Client: The target is the molybdopterin biosynthesis enzyme from Corynebacterium, possibly just one domain of it.

Target sequence: MVTQLAKAHVIVVSDRIIAGQRADKASPTGVAMLEEAGFEVAETTIVPEGYDAVSHAMAQSLNDDTHLILTCGGTGLGARNLTPEATGDIITTRLEGLERQILLEGLKNSSHAGLSRGIVGLTRRDHRGTLIVNAPSSTGGVKDALTVIISVWPNIAERLGVPGI

Starting nanobody sequence: QVQLQESGGGLVQPGGSLRLSCAASGSIALYKRVGWYRQAPGKQREQVATIIHDEHLEYADSVKGRFTISRDNAKNTVYLQMNSLKPEDTAVYYCNAFRVTPEYGIEESWGQGTQVTVSS

In silico complex, binder last:
Amino acid sequence: MVTQLAKAHVIVVSDRIIAGQRADKASPTGVAMLEEAGFEVAETTIVPEGYDAVSHAMAQSLNDDTHLILTCGGTGLGARNLTPEATGDIITTRLEGLERQILLEGLKNSSHAGLSRGIVGLTRRDHRGTLIVNAPSSTGGVKDALTVIISVWPNIAERLGVPGI
Amino acid sequence: QVQLQESGGGLVQPGGSLRLSCAASGSIALYKRVGWYRQAPGKQREQVATIIHDEHLEYADSVKGRFTISRDNAKNTVYLQMNSLKPEDTAVYYCNAFRVTPEYGIEESWGQGTQVTVSS
């Protein structure tokens, strides 16, 4: 019946991964969870920290008709951690309830979950929008975010004009 | 798309000061990243200073401590205060404004540039 899957794109934001100083363990976990949930997952993009690099990566993903963007990294307190600022500028509707739900999920596993500045929002609500989810760079943080988002994805997909998973 | 016009360049002696202004034709507040870039003859354009969200300032190492970027959203103007100028600061200086939106993607505007020459 349905011939189109919802498309997801994982964007890794990390100066250390770009420099080869850290292995990217979180994005493969995110990709696997999204594939298991029924998403068509685009090739992972890895960018440095900073407003411009994240903004360009998200804009390109929107141009590729992505329905869900998961960012991994750039959500901490460091000066170059500007993923939430870039995300806030491209979304029109912020979903603070989902942000709180992700925080509650993270607090089950780490007392430091509240240090993440990640946000969740929709670029548009006219059936042509994209959900953007900021996760931290850790595998646990990615799991926490996706556990929440996947559980409510059918409701979100209806608003985006994409078949549910 | 905003139009940008630089002013305030000129000839100055080493150690001198200049203040560059960049006037925008519309609301510069919509552009969350604004900045100054420069290009010397035969070299690539390089970042000099940027402001992101009115609070995050970045400077090239070569100008840190000598240059100060600021913006006045009410006047739709971006400034670059240049102190302790050196001959290696000689370049055409360009104003830049950048934003991302769901409707337009990346929207980036450049001014025409203003010449700064530091020479005795």
């Amino acid at each position: 019946m349905v011939t189109q899957l919802a498309k997801a794109h994982v964007i890794v934001v990390s100066d250390r991964i770009i420099a080869g100083q850290r292995a990217d363990k979180a994005s493969p976990t995110g990709v696997a969870m999204l594939e298991e949930a029924g998403f068509e997952v685009a090739e992972t993009t890895i960018v440095p920290e900073g407003y411009d690099a994240v903004s360009h990566a998200m804009a390109q993903s929107l141009n590729d008709d992505t329905h869900l963007i998961l960012t991994c990294g750039g959500t901490g307190l460091g000066a170059r951690n500007l993923t939430p600022e870039a995300t806030g500028d491209i979304i029109t509707t912020r979903l603070e309830g989902l942000e709180r739900q992700i925080l509650l999920e993270g607090l089950k596993n780490s007392s430091h979950a509240g240090l993440s500045r990640g946000i969740v929002g929709l670029t548009r609500r006219d059936h042509r929008g994209t959900l953007i989810v900021n996760a931290p760079s850790s595998t646990g943080g990615v799991k926490d975010a996706l556990t929440v988002i996947i559980s409510v994805w059918p409701n979100i997909a209806e608003r985006l004009g994409v078949p549910g998973i | 798309q905003v139009q940008l016009q630089e002013s305030g360049g000129g000839l100055v002696q080493p150690g001198g000061s200049l203040r560059l202004s960049c006037a925008a034709s519309g609301s510069i507040a919509l552009y969350k990243r604004v900045g100054w870039y420069r290009q010397a003859p035969g070299k690539q354009r390089e970042q000099v200073a940027t402001i992101i969200h009115d609070e995050h300032l970045e400077y090239a190492d070569s100008v840190k401590g000598r240059f100060t970027i600021s913006r006045d959203n009410a006047k739709n103007t971006v400034y670059l205060q240049m102190n302790s100028l050196k001959p290696e600061d000689t370049a055409v200086y360009y104003c830049n404004a950048f934003r991302v939106t769901p409707e337009y993607g990346i929207e980036e505007s450049w001014g025409q540039g203003t010449q700064v020459t530091v020479s005795s």

Consultant: The structures and outcomes here all come from structure prediction, and none rests on a binding measurement.

Client: Numbering straight along each chain, the binder's I52 sits in CDR2 and packs against the target's Y51. Would the nanobody be expected to bind better or worse after I52D?

Consultant: Much worse, by the prediction. The mutant has no reliable docked position, so there are no new contacts to describe. Aspartate is short, charged and costly to strip of water, which probably makes it a poor partner for a tyrosine ring. The starting design remains the current lead.

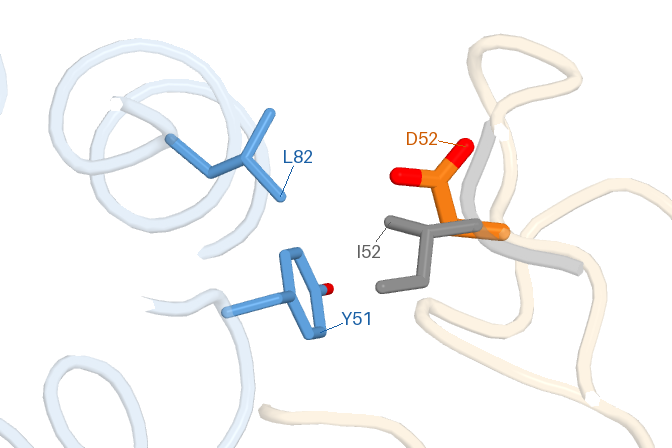
I52D beside target Y51 and L82, with the mutant laid onto the earlier design's pose, the old side chain in gray, the new one in orange and target residues in blue. Only one of the repeated predictions is pictured each time, with dashes for its possible hydrogen bonds; only those that persist from model to model count as bonds in the text.

Client: In CDR3, the binder's I106 rests against S55, H56 and A59 on a target helix. Does I106D help or hurt?

Consultant: It is predicted to hurt badly. Again, no trustworthy arrangement of the complex emerges. The likely trouble is that a carboxylate gives up isoleucine's nonpolar packing and brings a charge close to the helix surface. The current lead keeps isoleucine.

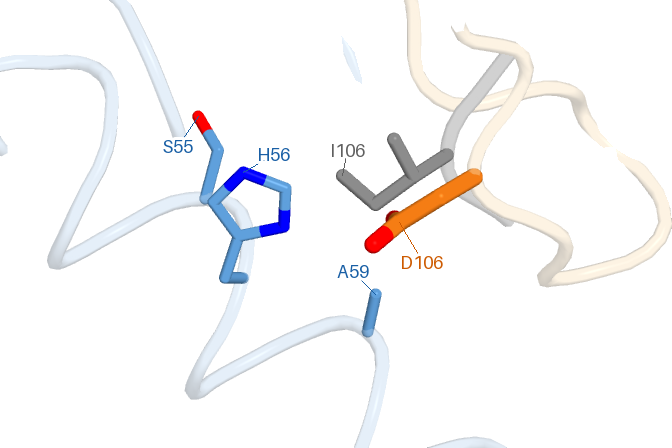
I106D with target residues S55, H56 and A59.

Client: Take that same isoleucine, lying on target S55, H56 and A59. Is I106T deleterious to binding?

Consultant: No, it is predicted to be advantageous, and this mutant becomes the current lead. T106 packs against the target's H56 and hydrogen bonds to it. Threonine keeps isoleucine's branch at the beta carbon while adding an uncharged hydroxyl, a combination that seems to suit the histidine.

Other contacts shift too. The binder's Y104 now lies against target L62 and makes a backbone hydrogen bond to N63, while the binder's P102 leaves target I90 and T123. The binder's E108 also comes near the target's D52, a like charge. The gain may therefore reflect how the whole loop settles.

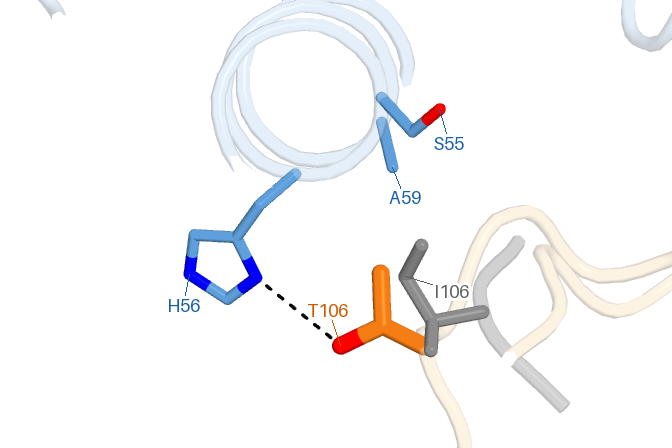
I106T with target residues S55, H56 and A59.

Client: Suppose someone swapped in T106H, replacing the threonine that packs and hydrogen bonds with the target's H56. Would that be an upgrade for binding?

Consultant: No, the prediction is a steep downgrade, with no dependable binding pose. Histidine can form hydrogen bonds, but its ring is bulkier and holds its polar atoms farther from the backbone. It plausibly cannot fit where threonine does, so T106 stays.

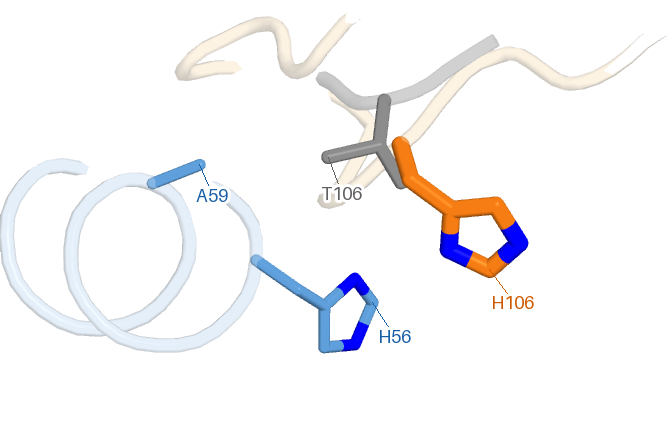
T106H near target H56 and A59, with the mutant laid onto the earlier design's pose.

Client: Starting again from T106 and its hold on the target's H56, would the binder do better or worse after T106S?

Consultant: Far worse, apparently, in the modelled complex. S106 only grazes target H56 and A59. The binder's Y104 loses target L62 and N63, and its F98 loses target D52. Binder R33 and Y37 make new contacts with that aspartate, and P102 returns to target T123, but these do not compensate.

Serine has the hydroxyl without the methyl group. I infer that the methyl helps fill the space and orient the hydroxyl, so a small polar residue alone is not enough. The current lead is unchanged.

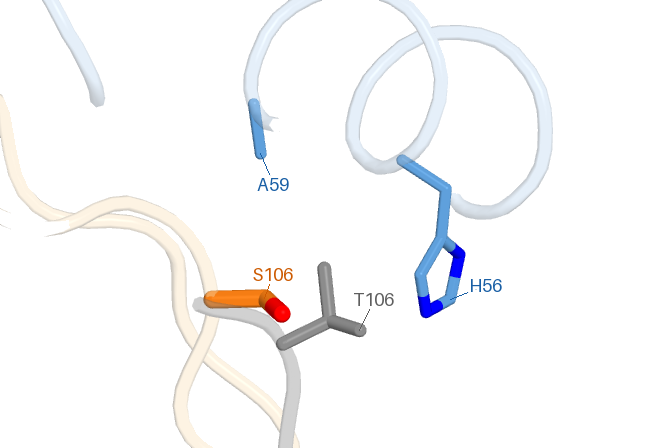
T106S with target residues H56 and A59.

Client: The binder has its own H56, in CDR2. It touches target A79 and L82 and hydrogen bonds to the backbone of A79. Does H56F help or hurt?

Consultant: Neither; predicted binding is about the same. F56 lies against target L82 and E85 and gives up A79. Phenylalanine cannot make the hydrogen bond, but its nonpolar ring suits leucine, so the loss and gain may cancel. The current lead keeps histidine.

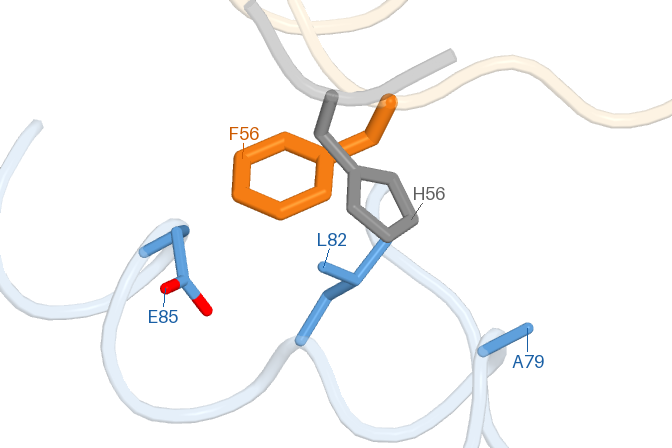
Binder H56F with target residues A79, L82 and E85.

Client: Back to the binder's I52, which leans on target Y51. Is I52V deleterious to binding?

Consultant: No, it is computed to be beneficial, and it joins T106 in the current lead. V52 keeps Y51 and also meets target L82. Nearby, the binder's K32 moves from target D89 to Y51 and its E58 packs against target R80, although its V100 loses target I90.

Valine is still branched and hydrophobic, but one carbon smaller, which may let CDR2 sit more snugly. Set beside the aspartate mutant, this suggests the position prefers a compact nonpolar side chain.

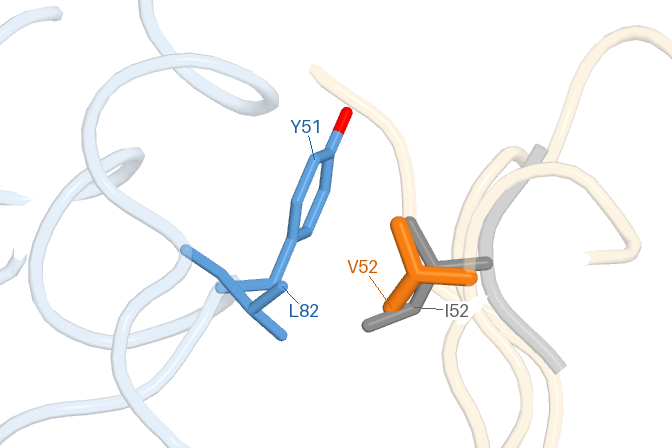
I52V with target residues Y51 and L82.

Client: The binder's E58, also in CDR2, packs against R80 in a target loop and forms a salt bridge with it. Would swapping in E58G be an upgrade?

Consultant: No, more of a wash in the prediction. G58 has no lasting contact with the target, so the salt bridge disappears at little apparent cost. Charge pairs exposed to water often contribute little, because water already satisfies both partners well, and that may apply here. E58 stays in the current lead.

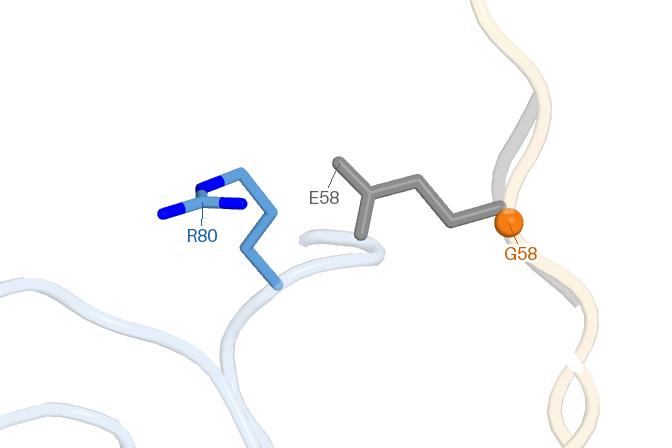
E58G with target residue R80.

Client: E55 in the binder's CDR2 has no steady contact with the target. Would binding be better or worse after E55R?

Consultant: Neither, it should be similar according to the model. R55 finds no stable partner either. Elsewhere the binder's V100 loses target S55, without an evident penalty. The position probably faces solvent, where even a charge reversal matters little. The mutation is not carried forward.

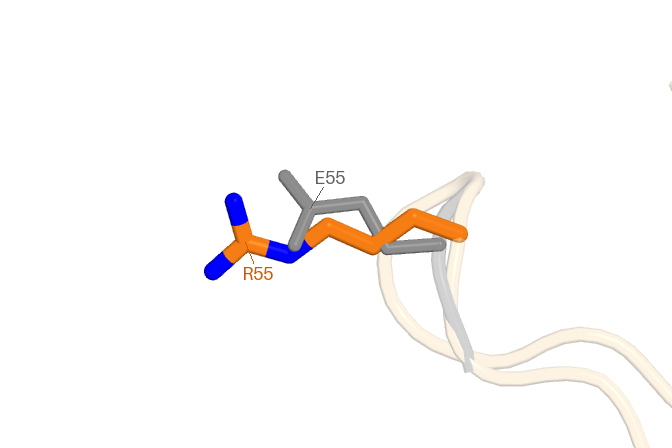
Binder E55R, with no target residue close enough to be drawn.

Client: F98, in the binder's CDR3, lies across target Y51, D52, S55 and H56. Does F98T help or hurt?

Consultant: It hurts severely in the prediction, which no longer places the nanobody with any confidence. A phenyl ring offers a broad surface that can cover neighboring turns of a helix. Threonine is much smaller and more polar, and would likely leave a gap in the heart of the interface. The current lead retains F98.

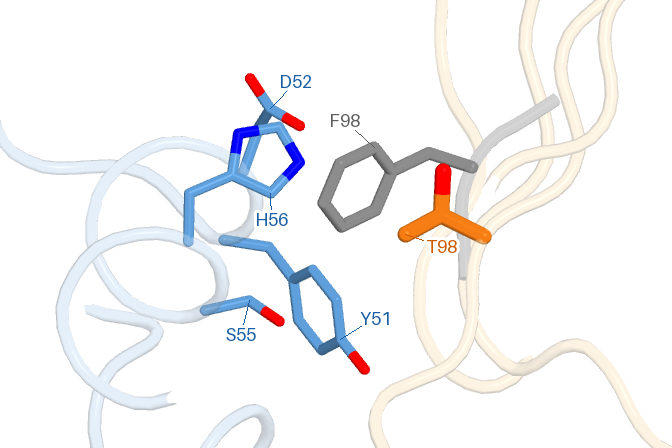
F98T with target residues Y51, D52, S55 and H56.

Client: The binder's H53, in CDR2, touches target E85 and D89 and hydrogen bonds to D89. Is H53V deleterious to binding?

Consultant: Yes, it is predicted to be deleterious. V53 still touches E85 but loses D89. Its neighbors rearrange as well: binder V52, H56 and E58 lose their packing on target L82, E85 and R80, respectively, while binder K32 picks up target D89 and binder H56 regains target A79.

Valine has no side-chain hydrogen bond donor to offer this acidic patch, which probably explains why histidine does better. H53 stays.

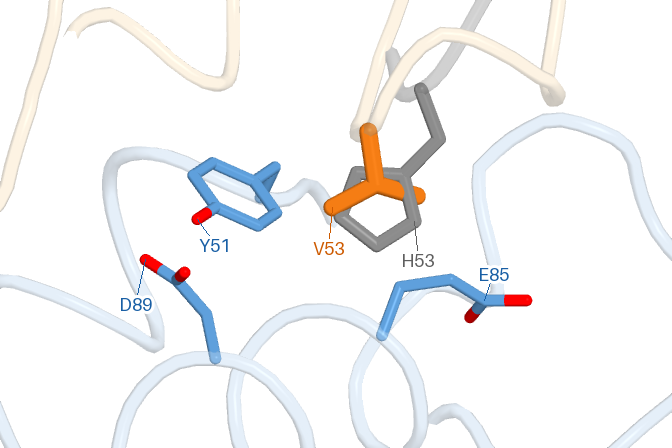
H53V with target residues Y51, E85 and D89.

Client: G105, in the binder's CDR3, makes no consistent target contact. Suppose someone swapped in G105I. Would that be an upgrade?

Consultant: Yes, a predicted upgrade, and the current lead now carries I105 along with V52 and T106. The isoleucine has no steady target contact either, so the contacts do not explain the gain. Replacing flexible glycine with a branched residue might steady the loop between Y104 and T106, but that is conjecture.

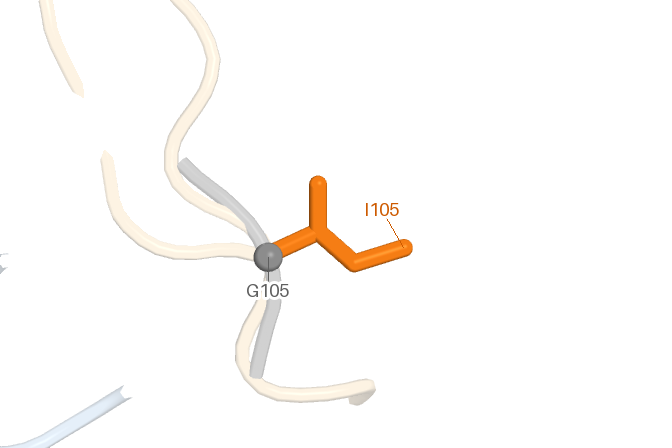
G105I, with no target residue close enough to be drawn.

Client: Next door, the binder's Y104 packs against target A59 and L62, and its backbone hydrogen bonds to target N63. Would binding be better or worse after Y104R?

Consultant: Worse, the prediction says. R104 keeps L62 and the backbone bond to N63, and adds a hydrogen bond to the backbone of target T123. However, it loses A59, and the binder's V100 comes away from target S55. A flexible, charged side chain seems to cover this nonpolar patch less well than a flat ring, even with the added bond. The current lead keeps tyrosine.

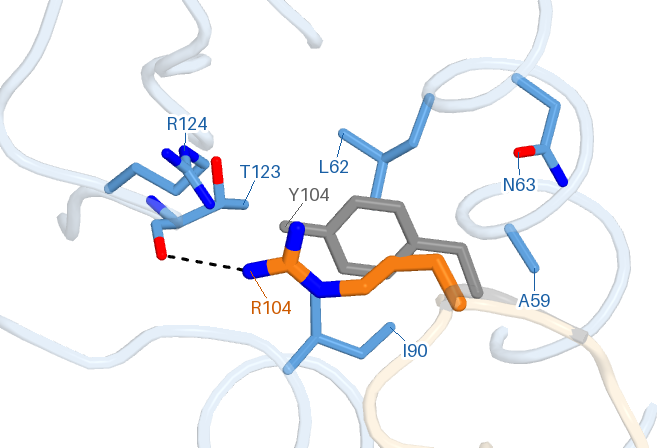
Y104R with target residues A59, L62, N63, I90, T123 and R124.

Client: With that tyrosine still on target A59 and L62 and bonded through its backbone to N63, does Y104A help or hurt?

Consultant: It is predicted to hurt. A104 also retains L62 and the N63 bond, which needs no particular side chain, and it also loses A59. Since a long charged residue and a small nonpolar one both fall short, the ring's coverage of A59 and L62 is probably what matters. Y104 remains.

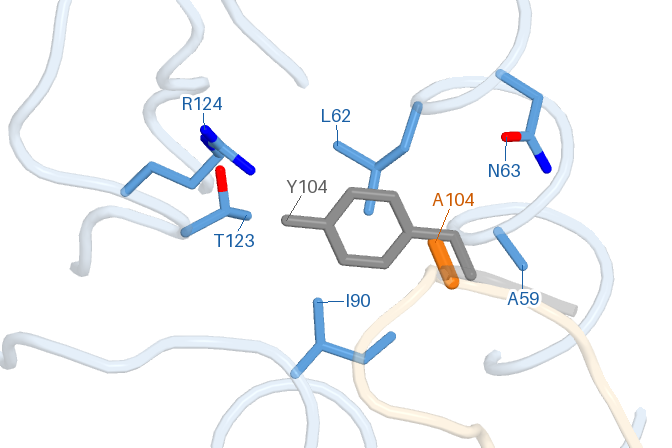
Y104A with target residues A59, L62, N63, I90, T123 and R124.

Client: In CDR1, the binder's R33 lies against target Y51 and forms a salt bridge with target D52. Is R33A deleterious to binding?

Consultant: Yes, deleterious as modelled, so R33 is kept. A33 still touches Y51, but the salt bridge is gone. This charge pair seems to count for more than the one made by the binder's E58, perhaps because it adjoins the packing around target Y51 and is more sheltered from water. Losing arginine's bulk could also contribute.

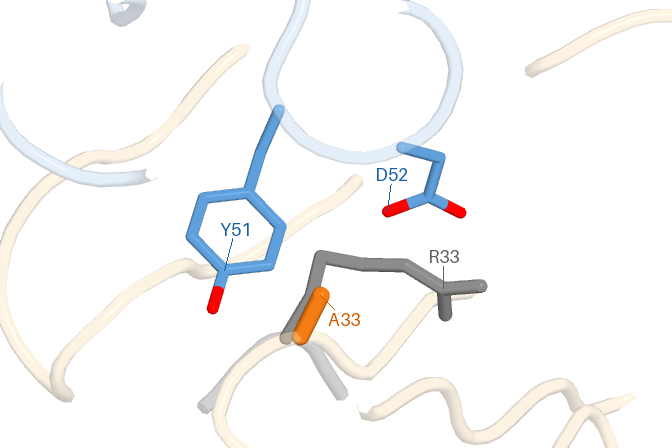
R33A with target residues Y51 and D52.

Client: Which design comes out best overall?

Consultant: The one carrying I52V, G105I and I106T. It is predicted to bind far better than the starting nanobody, and its interface is modelled with confidence.

Final sequence: QVQLQESGGGLVQPGGSLRLSCAASGSIALYKRVGWYRQAPGKQREQVATIVHDEHLEYADSVKGRFTISRDNAKNTVYLQMNSLKPEDTAVYYCNAFRVTPEYITEESWGQGTQVTVSS

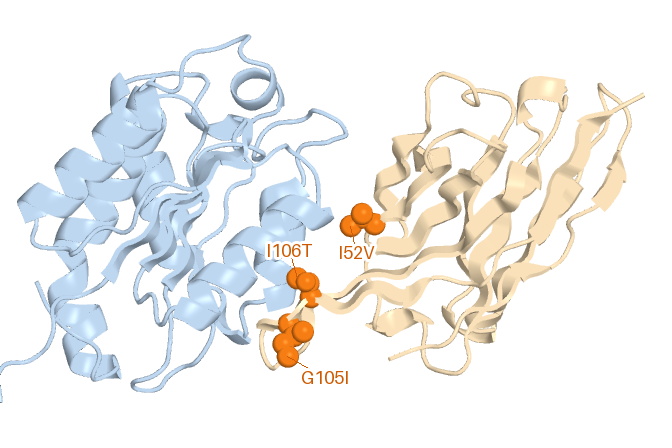
The whole final complex, with the target in pale blue, the binder in pale orange and the side chains that differ from the start as orange spheres.

Client: So what does this target want from a binder?

Consultant: The predictions favor close coverage of the target helix running from Y51 to N63. On the binder, that means aromatic rings at 98, over target Y51, D52 and S55, and at 104, over target A59 and L62. Position 106 does best with threonine, compact and branched, with a hydroxyl for the target's H56. Position 52 favors a small hydrophobic residue between target Y51 and L82.

The target's acidic residues appear to want polar partners, namely binder R33 for D52 and binder H53 for D89. Isoleucine is favored over glycine at binder position 105, for reasons the contacts leave open. Binder positions 55, 56 and 58 look more tolerant, though each is judged on a single substitution.

The predictions argue against aspartate at binder positions 52 or 106, against histidine or serine at 106, and against giving up the rings at 98 and 104 or the polar side chains at 33 and 53.